User: A phenylalanine sits among charged side chains at this site on the putative TraR/DksA transcriptional regulator from Bacillus.

The target is: MNEIYMEIKEELQLMKKELQERLAKEAMHIYHVEFGQEFGYEMKEDAKKKLFLHDIREDLKDVERALFKMEIDMYGICEETGEYISVKQMKMMPTARTIKEFLYERVNV

The starting minibinder is: PNAEARLQAPIQLVAELPLTEAQLERAVEVFRRLVADVPDEPLARRFVEALDRVVRRNRRRRRR

Predicted structure:
Amino acid sequence: MNEIYMEIKEELQLMKKELQERLAKEAMHIYHVEFGQEFGYEMKEDAKKKLFLHDIREDLKDVERALFKMEIDMYGICEETGEYISVKQMKMMPTARTIKEFLYERVNV
Amino acid sequence: PNAEARLQAPIQLVAELPLTEAQLERAVEVFRRLVADVPDEPLARRFVEALDRVVRRNRRRRRR
Repeated sequence: MNEIYMEIKEELQLMKKELQERLAKEAMHIYHVEFGQEFGYEMKEDAKKKLFLHDIREDLKDVERALFKMEIDMYGICEETGEYISVKQMKMMPTARTIKEFLYERVNV
Repeated sequence: PNAEARLQAPIQLVAELPLTEAQLERAVEVFRRLVADVPDEPLARRFVEALDRVVRRNRRRRRR
């Protein structure tokens, strides 16, 4: 019945698809690199690529958490205070977990 | 790798947040659908056991 969240849900599903595609692409790239670059100067680049994959996985977990909240009727509720975050704010940051994530938005234009 | 993130998020959410009984029952229902798609039976079992642990813990917190 919350039709306004349906638009946000579609956006989250698109974000999920894009993150899944990036993860699959980067995992295949690292697999090939490891077979050819296990020695010497490539260790530094390996660490950077593993950090990049970690960031993608963390973003994916955030998206999955938001989608799951929608399944259990928790979406838009601040995890720290239990207060609702406005629909306008949730549209701007669909994966936000707390209202304090928006306190810096007026400063960051 | 997709199944892991989809199953970890519910477990983490139930472990971290106070939920009503209705929300917990819904979470278990959704989780069962997600785990049914996992072909690796030992992995699926580990996820089910993890969810069961955090659900029991969540219910204990509500009584206090």

How do they meet?

Expert: That residue, target F68, touches the binder's first two helices, while the loop between them meets target M74. All structures and binding outcomes here come from computation, with nothing measured. Residues belong to the binder unless marked as the target's. Each variant is built on and compared with the current lead, initially the starting design, and only improvements carry forward.

User: What happens with E16S and Q23H?

Expert: This variant is expected to reduce affinity. In helix 1, E16 forms salt bridges with target R65 and R97, which short, neutral serine cannot replace. That loss may outweigh the closer contact H23 makes from helix 2 with target M74.

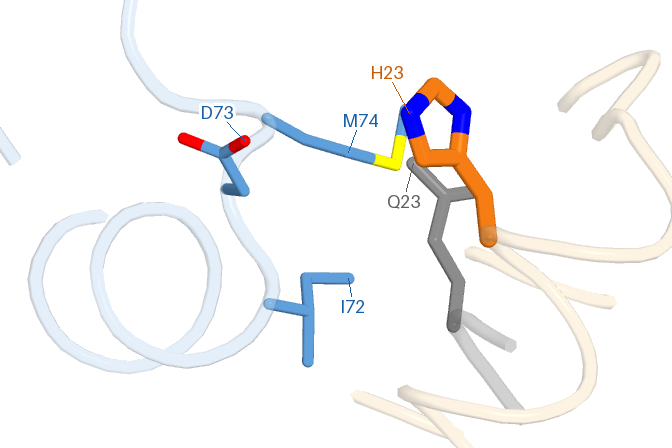
Q23H beside target I72, D73 and M74, with the old side chain gray, the new one orange and target residues blue. Throughout, dashed lines are the polar contacts of just the one model drawn; the description keeps to bonds found in a majority of the models.

User: And A5P with E16L?

Expert: Affinity is expected to fall. In helix 1, A5 rests against target L60, but the variant has no reliable placement. Proline may disturb the helix, and leucine cannot form E16's salt bridges.

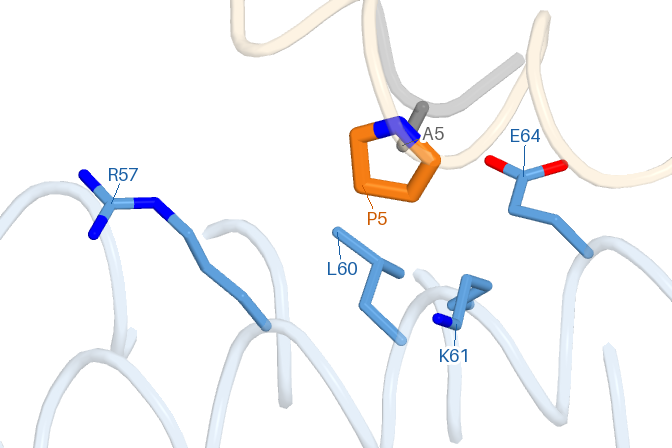
A5P near target R57, L60, K61 and E64.

User: How about P10R and E16W?

Expert: They are expected to reduce affinity sharply. Bulky residues replace both the helix 1 proline against target F68 and the glutamate pairing with target arginines. Crowding and lost charge pairing are plausible causes, though the new arrangement is uncertain.

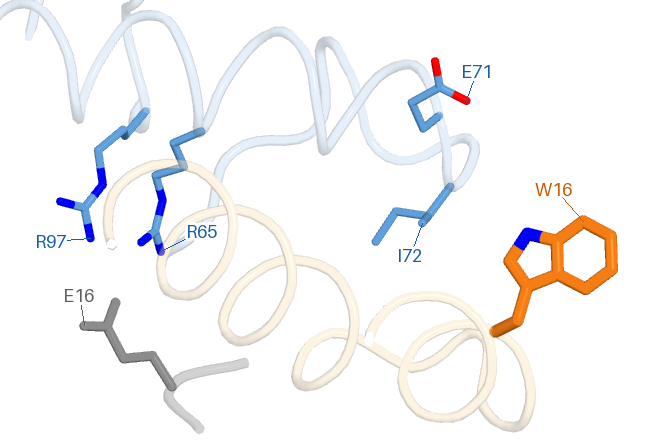
E16W overlaid on the earlier pose, with target R65, E71, I72 and R97.

User: What do L13E and A27V do?

Expert: A large reduction in affinity is predicted, with no dependable pose. L13 in helix 1 lies along target R65 and K69, and A27 in helix 2 meets target F68. Glutamate may suit the hydrocarbon stems of those basic residues poorly, or valine may crowd the ring.

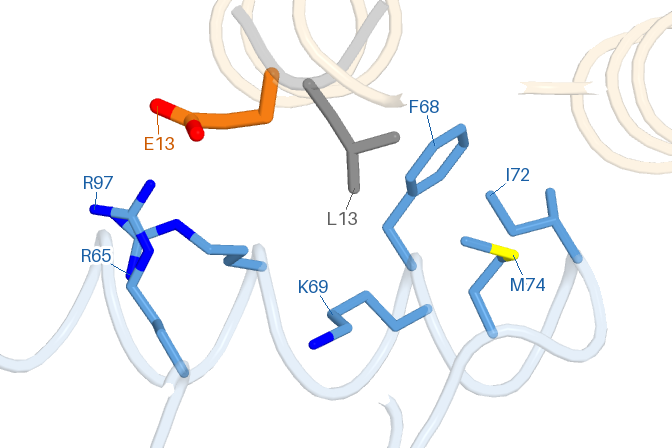
L13E among target R65, F68, K69 and their neighbors.

User: What of L17S with R26I?

Expert: Expected affinity drops steeply. Loop residue L17 contacts target M74 and E79, while R26 in helix 2 touches target I72 and holds target E71 through a salt bridge and a backbone hydrogen bond. The new contacts are unresolved, but serine offers less nonpolar surface and isoleucine's side chain can make neither polar link.

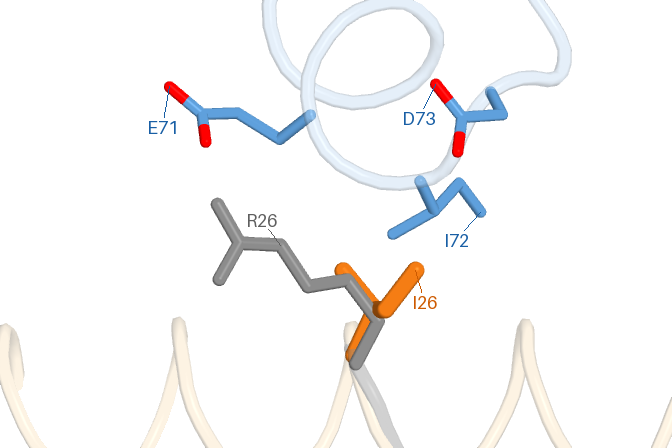
R26I overlaid on the earlier pose, with target E71, I72 and D73.

User: And P10K plus L19V?

Expert: This pair is expected to reduce affinity. K10 still meets target F68, and V19 in the loop still meets target M74, but the binder shifts. It gains contacts, including a hydrogen bond from Q23 to the target D73 backbone. However, A9 leaves target E64 and E16 loses its bridge to target R65, which may cost more.

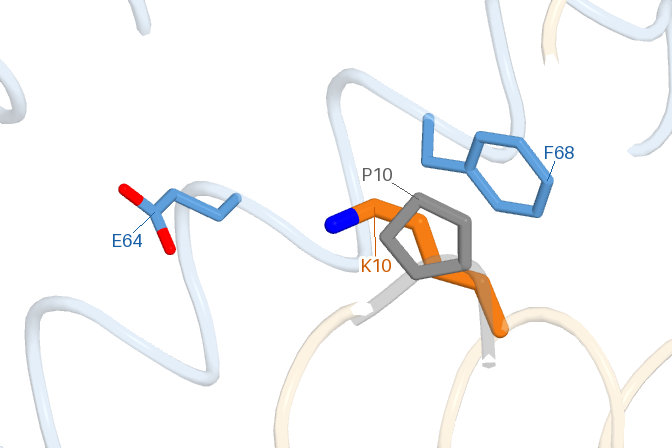
P10K beside target E64 and F68.

User: How do A5L, P10A and E16R fare?

Expert: Much weaker binding is predicted, without a trustworthy pose. The side chains facing target L60 and F68 change size, and position 16 turns positive where it faces target R65 and R97. Repulsion probably contributes.

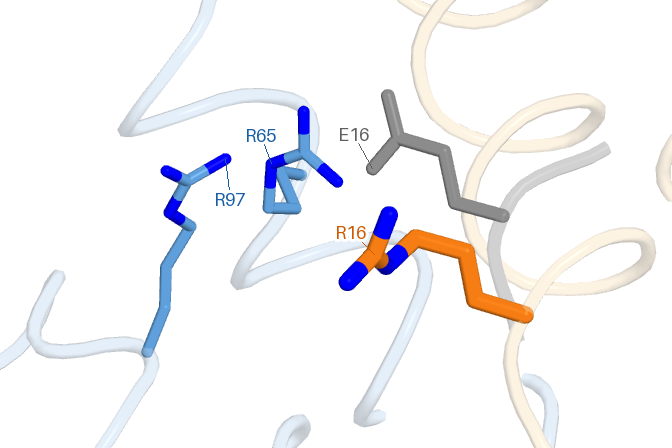
E16R with target R65 and R97.

User: What about Q8E and P10M?

Expert: They are expected to reduce affinity greatly. Q8 in helix 1 only grazes target K61, whereas P10 sits against target F68. Flexible methionine may fit there less well, though the variant's contacts are unclear.

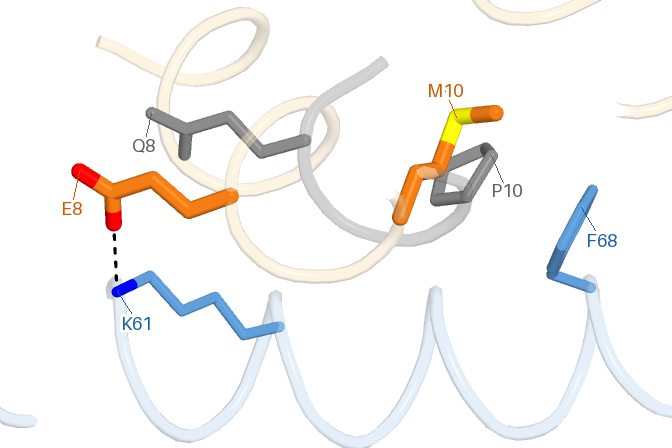
P10M and Q8E near target K61 and F68.

User: What comes of Q23F with A27G?

Expert: A steep loss of affinity is expected, and the variant cannot be placed reliably. Q23 only brushes target I72, D73 and M74, and a bulky ring may not fit there. Glycine removes the methyl group that meets target F68 and may also loosen helix 2.

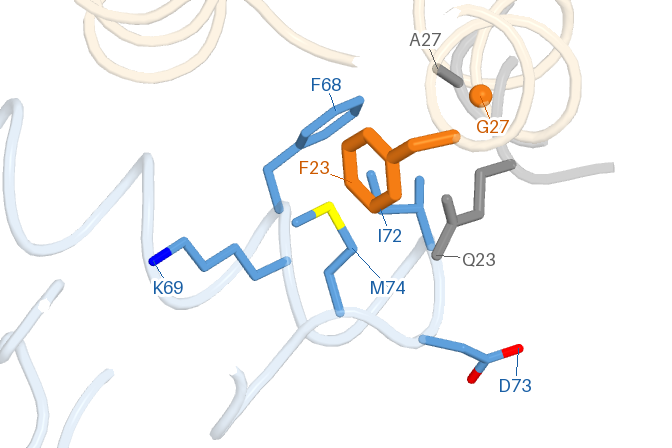
Q23F and A27G overlaid on the earlier pose, with target F68, K69, I72, D73 and M74.

User: And Q8A with P10I?

Expert: Predicted affinity falls a long way, and the placement is unsettled. These replacements beside target K61 and F68 fare like Q8E with P10M, hinting that being nonpolar is not enough to stand in for proline. A role for Q8 remains possible.

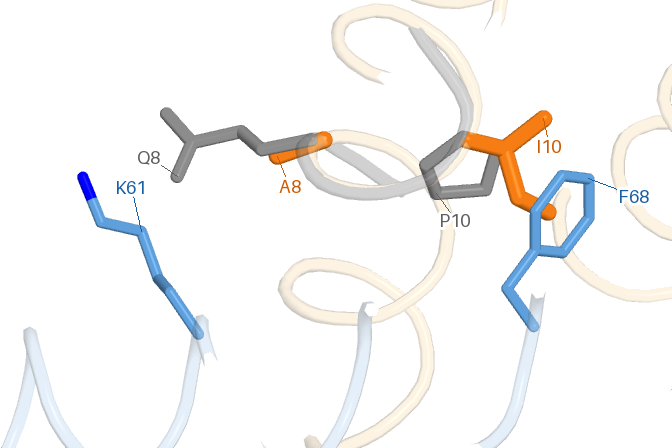
P10I and Q8A overlaid on the earlier pose, with target K61 and F68.

User: How about L13V and Q23L?

Expert: This variant is expected to enhance affinity and becomes the current lead. V13 stays against target R65 but trades target K69 for F68, which A9 now also reaches. L23 settles against target M74, while L17 loses that contact. Better nonpolar cover of the ring may explain the gain, though neither substitution is tested alone.

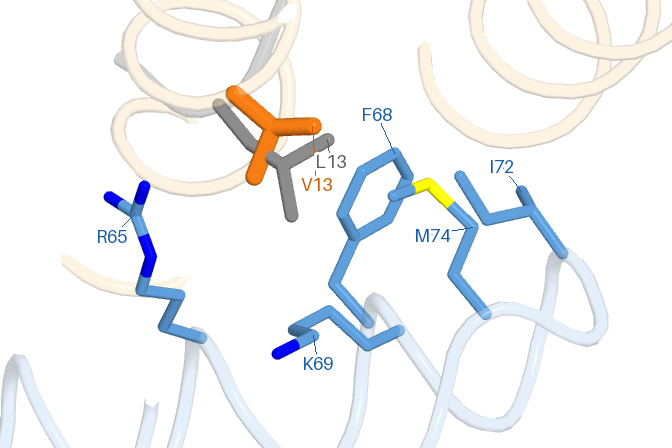
L13V among target R65, F68, K69, I72 and M74.

User: What do L19G, A27L and V30Q do?

Expert: They are expected to reduce affinity severely, leaving the pose uncertain. Glycine removes the loop side chain on target M74, leucine may crowd target F68, and glutamine puts a polar group where V30 in helix 2 meets target F68 and E71. Any of these could contribute.

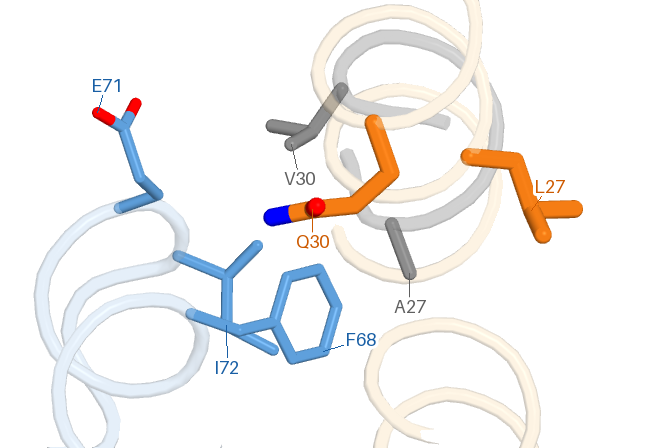
V30Q and A27L overlaid on the earlier pose, with target F68, E71 and I72.

User: And R6Q, Q12E and V48T?

Expert: Enhanced affinity is predicted, so all three join the current lead. In helix 1, Q6 keeps the contact with target E64 without holding a positive charge near target K16. Further along, Q12 hardly reaches target R65, whereas E12 forms salt bridges with target K61 and R65. Position 48, in helix 3, makes no lasting target contact either way, so better charge matching is the likeliest explanation.

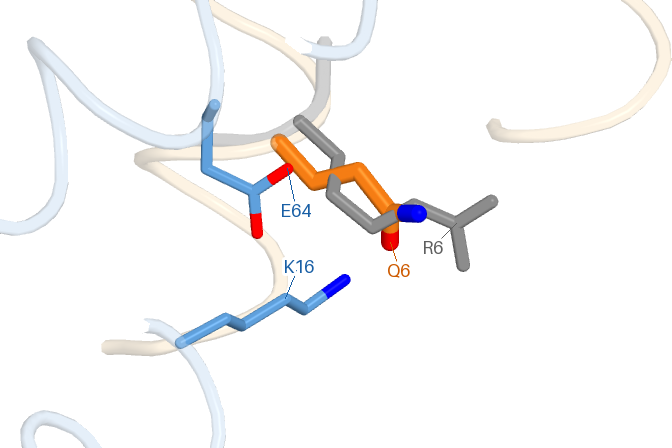
R6Q beside target K16 and E64.

User: What happens with N2P and L23Q?

Expert: The pair is expected to enhance affinity, making this the current lead. Near the chain's start, N2 skims target Q20, L23 and L60, while P2 has no persistent contact. The restored Q23 meets target M74 as leucine does. L17 also regains target M74 and A5 reaches target K61, so the benefit may come indirectly from how the binder sits.

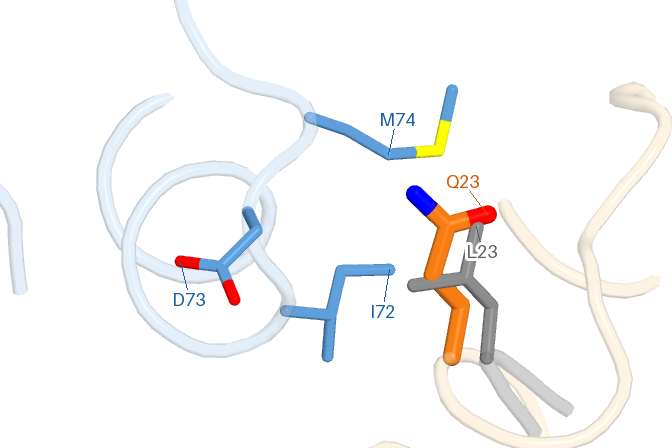
L23Q beside target I72, D73 and M74.

User: How do A9R, E12P and R26Q fare?

Expert: Modelled affinity drops heavily, with no clear placement. Arginine may be too large where A9 meets target E64 and F68. Proline gives up E12's salt bridge to target K61 and may bend helix 1, while glutamine shortens the side chain lying on target I72.

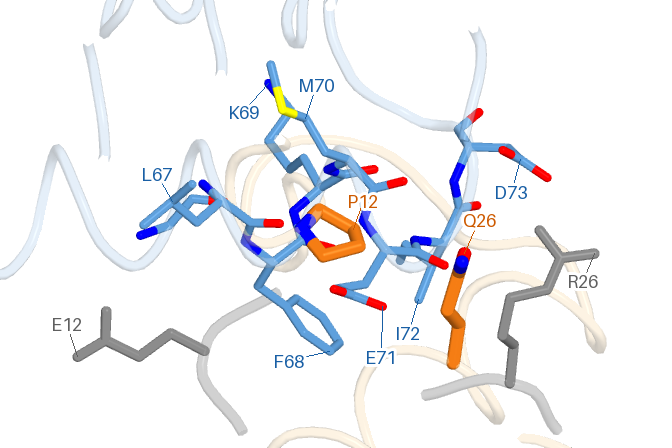
R26Q and E12P overlaid on the earlier pose, with target residues including R65, F68, E71 and I72.

User: What about A5V, V13L and A22E?

Expert: They are expected to reduce affinity. V5 touches target L60 and K61 but no longer E64, and position 22 in helix 2 has no steady partner before or after. L13 returns from target F68 to K69, and A9 also leaves the ring. This mirrors the earlier change at position 13 and supports valine there, without isolating it.

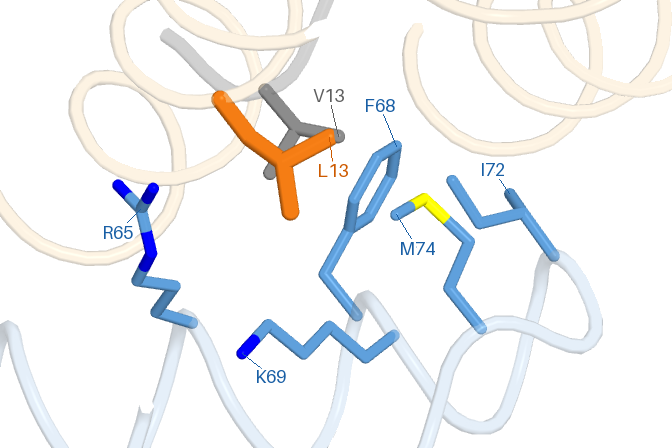
V13L among target R65, F68, K69, I72 and M74.

User: And Q6D, L17V and R26V?

Expert: Far lower affinity is expected, and the new contacts are uncertain. Aspartate brings a negative charge to a position touching target E64. The shorter valines may fail to reach target M74 and E79 from position 17, and target I72 from position 26.

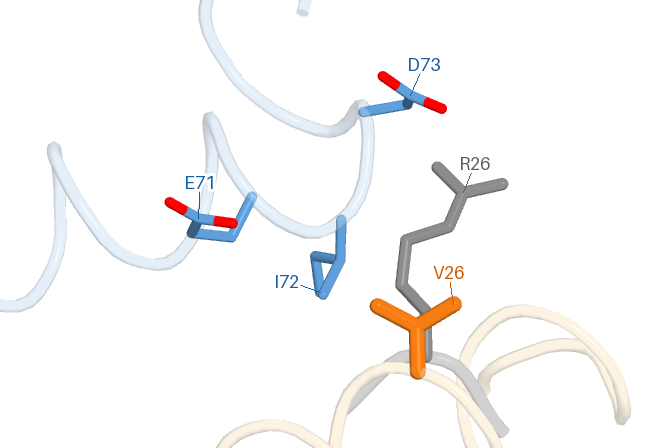
R26V overlaid on the earlier pose, with target E71, I72 and D73.

User: Which design comes out best?

Expert: The one carrying N2P, R6Q, Q12E, L13V and V48T. It is expected to bind far more strongly than the start, and its interface is modelled with confidence.

Its sequence is: PPAEAQLQAPIEVVAELPLTEAQLERAVEVFRRLVADVPDEPLARRFTEALDRVVRRNRRRRRR

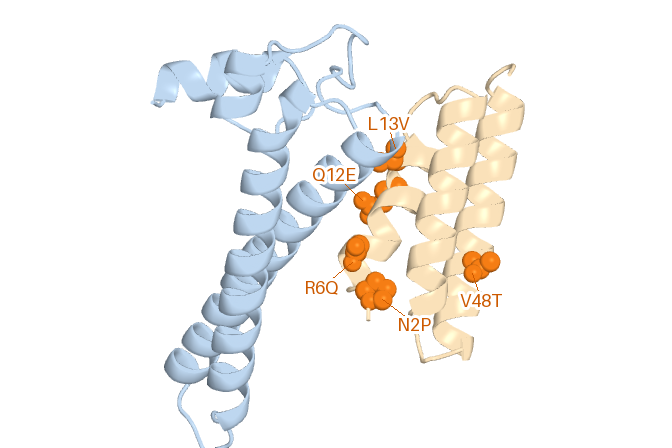
The final complex, with the target pale blue, the binder pale orange and side chains differing from the start as orange spheres.

User: What does this target want from a binder?

Expert: The predictions favor compact nonpolar residues around target F68, namely A9, P10, V13, A27 and V30, with small A5 beside target L60. They favor glutamates at 12 and 16 facing target K61, R65 and R97, and neutral glutamine at 6, near the oppositely charged target K16 and E64. L17, L19, Q23 and the long R26 cover the patch formed by target I72 and M74.

They disfavor adding bulk around the ring, replacing P10, shortening the loop leucines or R26, and losing the negative charge at 16. Because the substitutions come in groups, each preference at a single position remains an inference.